User: The target is a nitroreductase family protein from Gammaproteobacteria.

Target sequence: MPKPDFSVRRAAAGVDTQFVQRWSPRDYLPDAVDAQHLKAIFDAARWSPSCYNDQPWRFVTCTAQSHAKFLSCLVEANQAWAANAPVLGFAIARLHFSHNGKPNAHAVFDTGAAWMALNLQAHQFGYHAHGMAGVDFGAAEKLLEIDTQREKVVCAFTIGLVNPQGNEPITERNALESVWQQR

Starting minibinder, 64 residues: SDEEYDETKQGLIDRAAYLHERHGKAIRKGSDPEIIRQFATNLIRTRALLARTIREHAADVAAR

Here is the predicted structure of the unmutated complex.
């Protein structure tokens, strides 16, 4: 499988290559994701930490039969490229703590942590995930029967194998000094 | 299994039909040419996968 040129991604010594070589493709192969791999990908997500161990995340993915319905919930530009990804899904955050019913200010943050964990597990199997904000949220809420007072659709996502004939650019990152400082 | 095959086949039929409709809509509304191309490319790929799925299942049935 051809790999993108990751040389534009310069990381400090000791950074594991999984962080540098994970990327968000658009040019997927339509071939199904192995069922045991898919199970492992979402199992990995649940080991993420969360505030009060509230675990506010849930992930809903399509079946072969519902793929077109899930696709229809994306904006047109995303429908066009995401159509070939065999896995389409939504990341959802529960907005209130289970133990006291109060707003959980970390609900989306913790869901993002679980999202990154599943990304890394998918990458270990040779798949790639791509999260997207270009969603018809009203359509997604209707499809998923979301009560927006209790839950938030955080993003849509794709998972699949990358087309080896693709020629997609690789994004760079801001300098470490803009991300981290000691005071 | 035959049940898994039936579900996969119907899913691909439905996806191809949806992509065909979206490709036509994108053309009629004058969407960005790259969006139109992506719908067309992905429709072709979906139909190819459907044909392969049918062919592989027919071979499995013949081997029984």
């Amino acid at each position: 499988m051809p790999k993108p040129d990751f040389s534009v991604r310069r990381a400090a010594a000791g950074v594991d290559t999984q962080f540098v070589q994970r990327w968000s493709p658009r040019d997927y192969l339509p071939d199904a994701v192995d069922a045991q791999h898919l199970k492992a990908i979402f199992d990995a997500a649940r080991w993420s930490p969360s505030c009060y161990n509230d675990q506010p995340w849930r992930f809903v993915t399509c079946t072969a039969q519902s793929h077109a319905k899930f696709l229809s919930c994306l904006v047109e530009a995303n429908q066009a490229w995401a159509a070939n990804a065999p896995v389409l899904g939504f990341a959802i955050a529960r907005l209130h703590f289970s133990h006291n019913g109060k707003p959980n200010a970390h609900a989306v943050f913790d869901t993002g942590a679980a999202w990154m964990a599943l990304n890394l597990q998918a990458h270990q199997f040779g798949y790639h995930a791509h999260g997207m904000a270009g969603v018809d949220f009203g359509a997604a809420e209707k499809l998923l029967e979301i009560d927006t007072q209790r839950e938030k659709v955080v993003c849509a996502f794709t998972i699949g194998l990358v087309n080896p004939q693709g020629n997609e650019p690789i994004t760079e990152r801001n300098a470490l000094e803009s991300v981290w400082q000691q005071r | 299994s035959d049940e898994e095959y039936d579900e996969t086949k119907q899913g691909l039929i439905d996806r191809a039909a949806y992509l065909h409709e979206r490709h036509g809509k994108a053309i009629r509304k004058g969407s960005d040419p790259e969006i139109i191309r992506q719908f067309a490319t992905n429709l072709i790929r979906t139909r190819a996968l459907l044909a392969r799925t049918i062919r592989e299942h027919a071979a499995d049935v013949a081997a029984r």

Where is the site?

Advisor: Two binder helices lie against a largely helical stretch of the target, Ala64 to Asn84, and reach its loop residues Asp27 and Pro30. All structures and binding outcomes here are computed predictions, not measurements.

User: Each round alters the parent, the best binder so far. Is Glu7→Lys + Asp14→Asn + Arg15→Tyr + Tyr18→Asp better, worse or tied?

Advisor: Far worse in prediction, with no reliable placement. In the parent's first helix, Arg15 hydrogen-bonds to target His67, while Tyr18 covers target Ala68, Leu71, Ser72 and Gln79. Aspartate probably suits that partly nonpolar patch poorly, though the replacements cannot be judged separately.

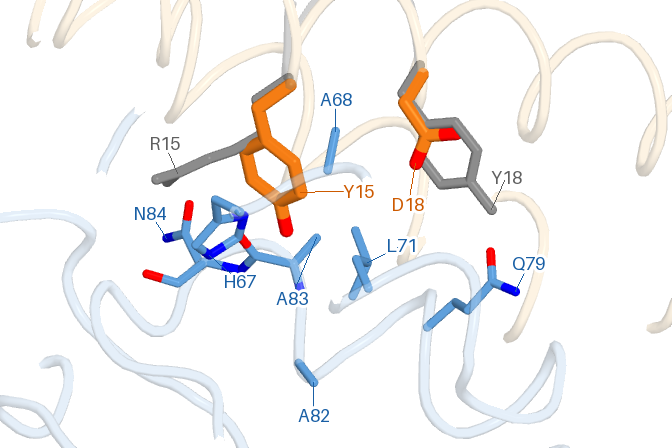
Tyr18→Asp and Arg15→Tyr on the parent's pose near target His67 and Leu71, with old side chains gray, new ones orange and target residues blue. These views use one predicted model apiece and draw its polar contacts as dashes; the text goes by what most predictions agree on, which may be fewer bonds.

User: Does Glu7→Leu + Tyr18→Leu + Phe39→Ile + Arg52→His help or hurt?

Advisor: It hurts predicted binding badly, leaving the docking uncertain. In the parent's second helix, Phe39 rests against target Glu76, Gln79 and Ala80, and Arg52 pairs with target Asp31. Losing that ring and charge may contribute.

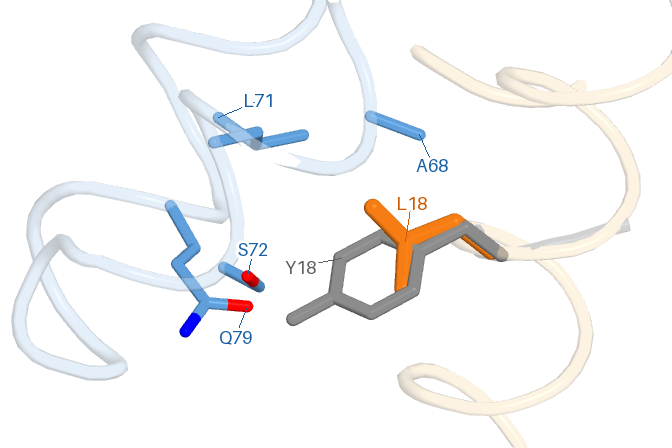
Tyr18→Leu on the parent's pose, beside target Ala68, Leu71, Ser72 and Gln79.

User: Should Arg22→Leu + Phe39→Trp + Asn42→Tyr + Leu49→Trp strengthen or weaken binding?

Advisor: It is predicted to weaken it greatly, and no convincing complex emerges. Binder Asn42 sits close enough to hydrogen-bond to the backbone of target Ala80, so larger rings here may crowd the helices apart.

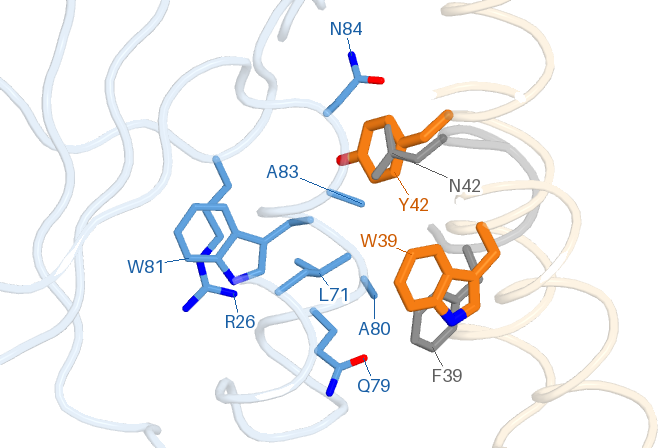
Asn42→Tyr and Phe39→Trp near target Gln79, Ala80 and Asn84.

User: Which way does binding move with Gln10→Arg + Tyr18→Leu?

Advisor: Upward in prediction, making this the parent. Binder Leu18 retains the packing against target Ala68, Leu71 and Ser72, so that patch apparently needs no ring. Tyrosine's hydrogen bond to target Gln79 goes, but binder Arg22 supplies one. Binder Arg10 only grazes target Gln65, and some packing on target Trp81 and Asn84 disappears, so the contacts leave the gain unexplained.

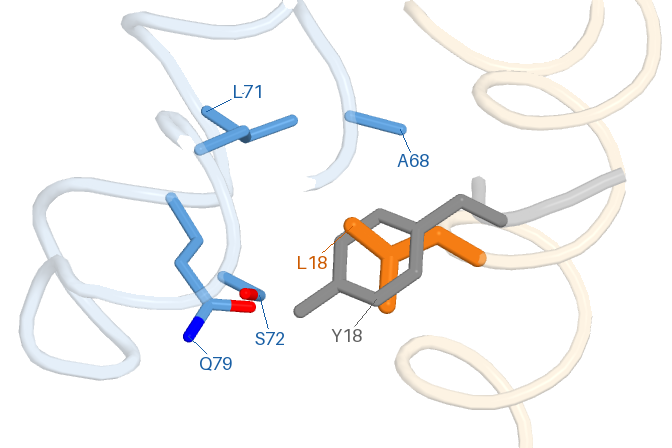
Tyr18→Leu beside target Ala68, Leu71, Ser72 and Gln79.

User: Does Arg22→Tyr + Gln38→Val + Phe39→Ile + Leu49→Tyr leave binding unchanged?

Advisor: No, predicted binding drops sharply, without a dependable pose. The parent's Arg22 bonds to target Gln79, and its Gln38 and Phe39 meet target Ala80. Valine and isoleucine branch near the backbone and may fit this helical face poorly.

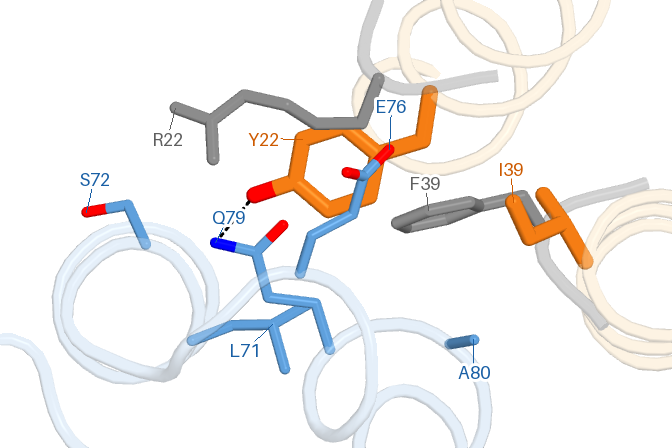
Arg22→Tyr and Phe39→Ile near target Glu76, Gln79 and Ala80.

User: How does Ala26→Tyr + Leu49→Ser rate: better, worse or tied?

Advisor: Far worse as modelled, with placement unresolved. Binder Ala26 and Leu49 only brush target Glu76 and Pro30, respectively. Tyrosine might crowd and serine removes nonpolar surface, but such light contacts explain little.

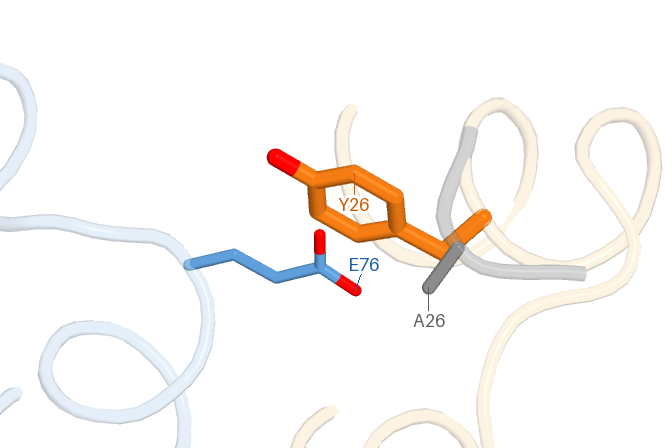
Ala26→Tyr beside target Glu76.

User: Is Glu7→Thr + Leu19→Gly + Gln38→Phe + Phe39→Trp a help or a hindrance?

Advisor: A severe predicted hindrance, giving no trustworthy docking. Glycine removes binder Leu19's side chain from target Ala83 and tends to loosen helices, while the new rings may overfill the space around target Ala80.

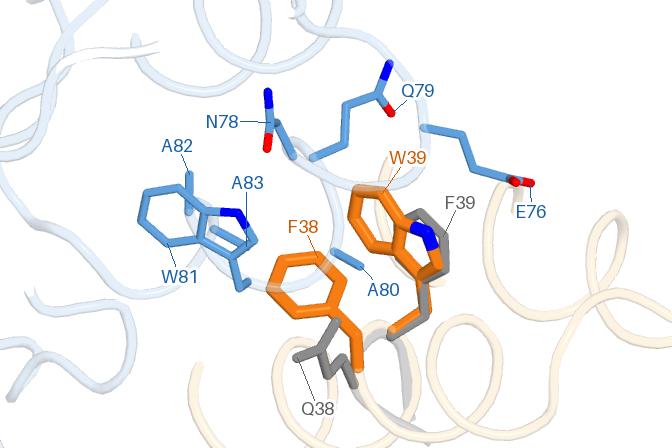
Phe39→Trp and Gln38→Phe on the parent's pose, near target Gln79, Ala80 and Trp81.

User: Would Thr8→Ile + Arg22→Val make binding stronger or weaker?

Advisor: Stronger, by prediction, and both replacements carry forward. Binder Ile8 packs against target Ala64, which threonine hardly reached. Binder Val22 gives up the hydrogen bond to target Gln79 and only skims it. Added nonpolar contact may outweigh that loss, though neither replacement is tested alone.

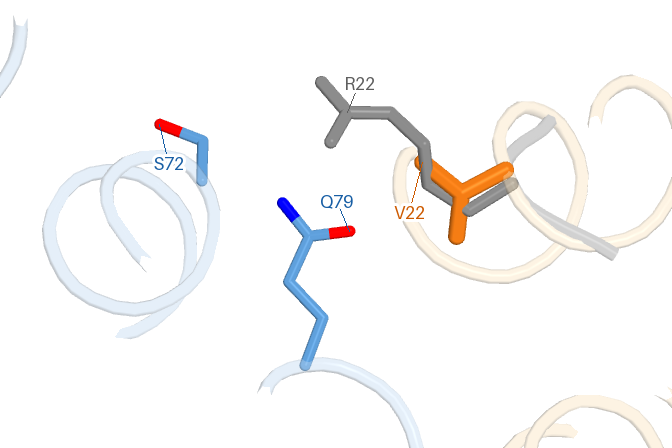
Arg22→Val near target Ser72 and Gln79.

User: Where does Glu7→Pro + Phe39→Leu take binding?

Advisor: Downward in prediction. Binder Leu39 still meets target Ala80 but lacks the ring's reach to target Glu76 and Gln79. Binder Pro7, like the glutamate, scarcely contacts target Ala64 and Gln65. Reduced packing or proline's strain on the helix could be costly in this setting.

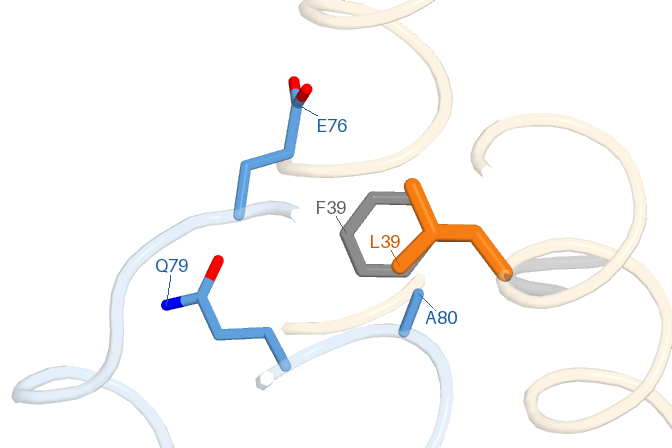
Phe39→Leu beside target Glu76, Gln79 and Ala80.

User: Does binding hold steady with Arg10→Gly + Phe39→Ile?

Advisor: No, computed binding falls steeply, and the pose is in doubt. Binder Arg10 is marginal against target Gln65, so losing binder Phe39's broader packing seems the likelier cause, although glycine could also destabilize the first helix.

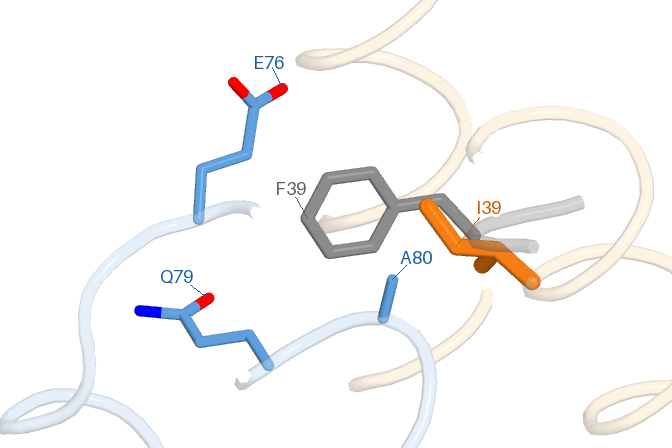
Phe39→Ile beside target Glu76, Gln79 and Ala80.

User: Better, worse or a tie for Gly11→Gln + Arg15→Leu + Asn42→Tyr + Arg45→Tyr?

Advisor: Much worse in prediction, with no credible complex. The parent's Arg15 hydrogen-bonds to target His67 and the Ala83 backbone, its Asn42 to the target's Ala80 backbone, and its Arg45 forms a salt bridge with target Asp27. Replacing them together probably dismantles this polar network.

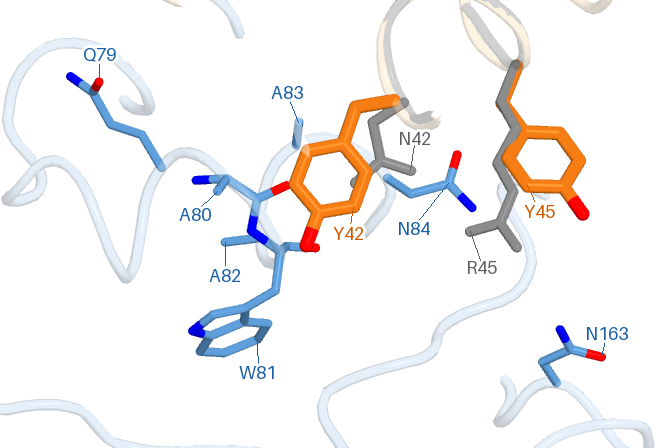
Arg45→Tyr and Asn42→Tyr on the parent's pose, near target Ala80, Ala83 and Asn84.

User: Does Glu7→Pro + Phe39→Leu + Asn42→Ser + Arg52→Asp help or hurt?

Advisor: It helps predicted binding and becomes the parent. Binder Ser42 keeps the bond to target Ala80's backbone and adds one to target Asn84, while binder Asp52 gives up a faint contact with target Asp31. Binder Val22 now settles against target Gln79, and binder Gln38 leaves target Ala80.

The binder's Pro7 and Leu39 make the same contacts as in the round where they lost, so the rescue comes from the other pair. Serine's extra bond is a plausible reason, but its effect is not isolated.

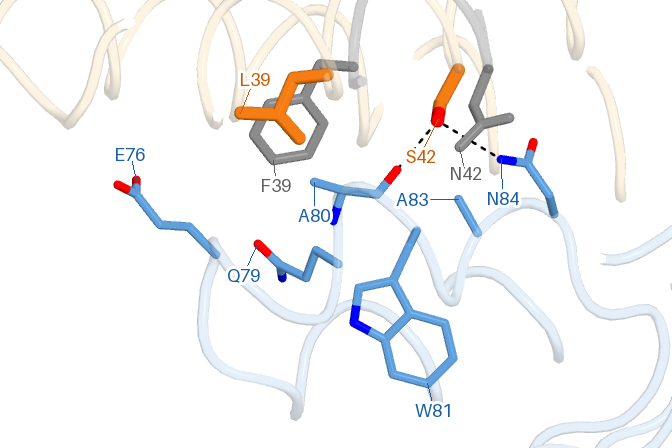
Asn42→Ser and Phe39→Leu near target Gln79, Ala80 and Asn84.

User: Is Arg15→Trp + Ser42→Gln expected to strengthen or weaken binding?

Advisor: The prediction is much weaker binding, with no settled position. Both binder residues hydrogen-bond to the target's backbone in the parent. Tryptophan lacks arginine's flexible, charged tip, and glutamine may be too long for serine's place.

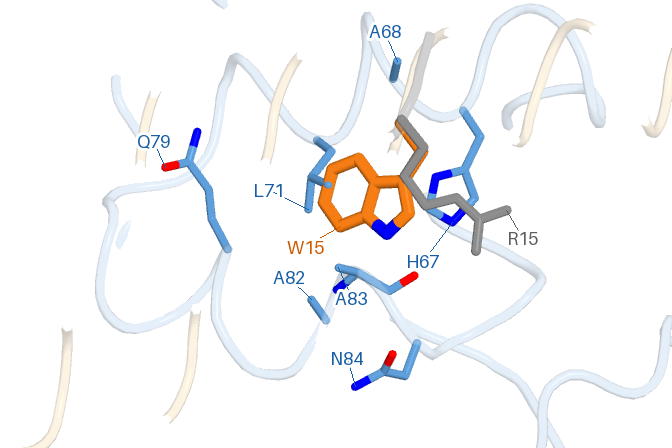
Arg15→Trp on the parent's pose, near target His67 and Ala83.

User: In which direction does Leu19→Ile + Ser42→Gly move binding?

Advisor: Far downward in the model, and the binder shifts. Its Ile19 still meets target Ala83, but its Gly42 loses serine's hydrogen bonds. Binder Ser31 releases target Glu76, and binder Glu34 approaches the like-charged target Asp27. New contacts with target Pro30 and Ala80 apparently cannot compensate. The serine hydroxyl may help hold the binder in register.

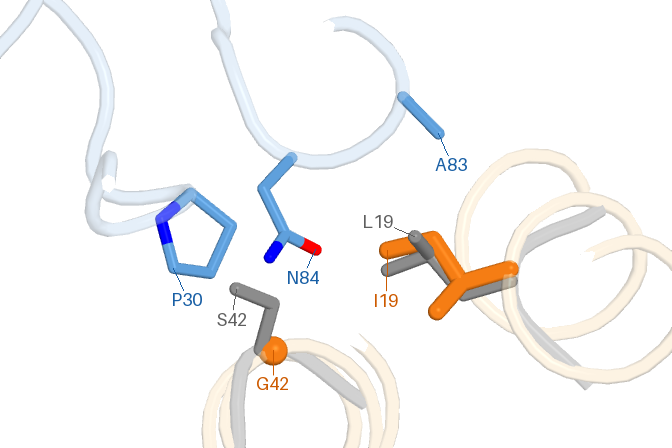
Ser42→Gly and Leu19→Ile near target Pro30, Ala83 and Asn84, with the parent laid onto the variant's pose.

User: Is binding the same after Asp14→Phe + Arg15→Ser?

Advisor: No, it is predicted to plunge, with no clear docking. Binder Asp14 lies at the fringe of target Gln65 and Ala68, so suspicion falls on Arg15→Ser: serine is probably too short to bridge target His67 and Ala83.

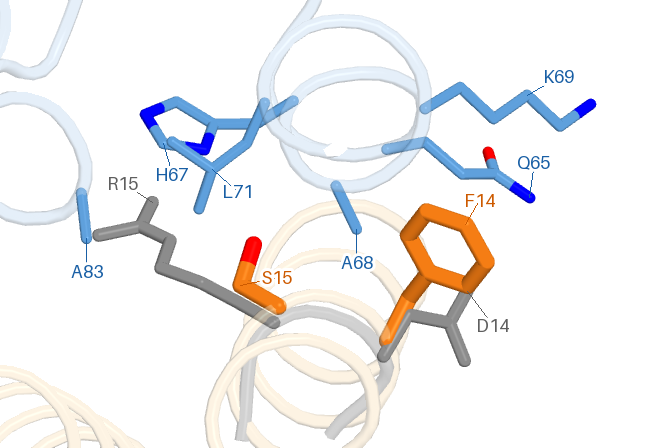
Arg15→Ser and Asp14→Phe on the parent's pose, near target Gln65, His67 and Ala83.

User: Does Arg15→Phe + Leu19→Met + Lys29→Met + Leu39→Ile come out better, worse or level?

Advisor: Far worse by prediction, lacking a reliable pose. Phenylalanine cannot reproduce binder Arg15's hydrogen bonds, and neutral methionine cannot keep binder Lys29's salt bridge to target Glu76. Either loss could matter.

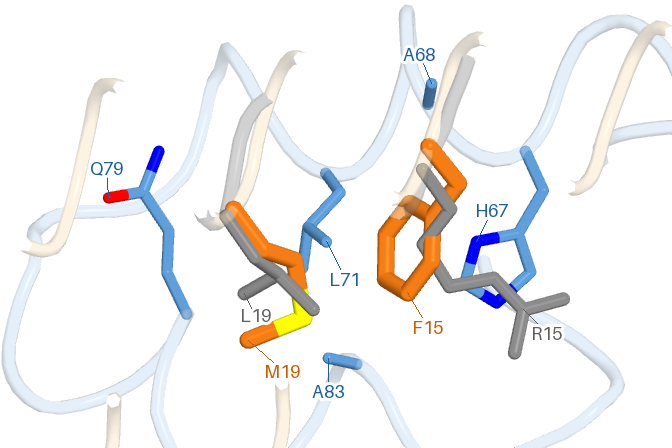
Arg15→Phe and Leu19→Met on the parent's pose, near target His67, Leu71 and Ala83.

User: Which design is best overall?

Advisor: The one carrying Glu7→Pro + Thr8→Ile + Gln10→Arg + Tyr18→Leu + Arg22→Val + Phe39→Leu + Asn42→Ser + Arg52→Asp. It is predicted to bind far better than the start, with a confidently modelled interface.

Its sequence: SDEEYDPIKRGLIDRAALLHEVHGKAIRKGSDPEIIRQLATSLIRTRALLADTIREHAADVAAR

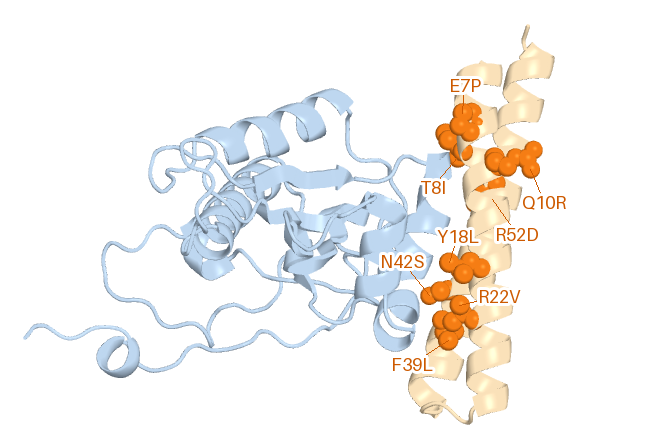
The final complex, with the target pale blue, the binder pale orange and side chains differing from the start as orange spheres.

User: What does this target want from a binder?

Advisor: The predictions favor moderately sized nonpolar side chains against its helices: binder Leu18 on target Ala68, Leu71 and Ser72, and binder Leu19, Val22, Ile35 and Leu39 on target Ala83, Gln79, Ala77 and Ala80, respectively.

Around these, they favor polar groups of suitable reach: the binder's long Arg15 for target His67 and Ala83, and its short Ser42 for target Ala80 and Asn84. Binder Lys29 and Ser31 engage target Glu76, while binder Arg45 complements target Asp27.

They disfavor replacing binder Arg15, putting glycine or bulky residues at binder position 42, and using isoleucine or tryptophan at 39. Each warning is an inference, since these replacements always come with others.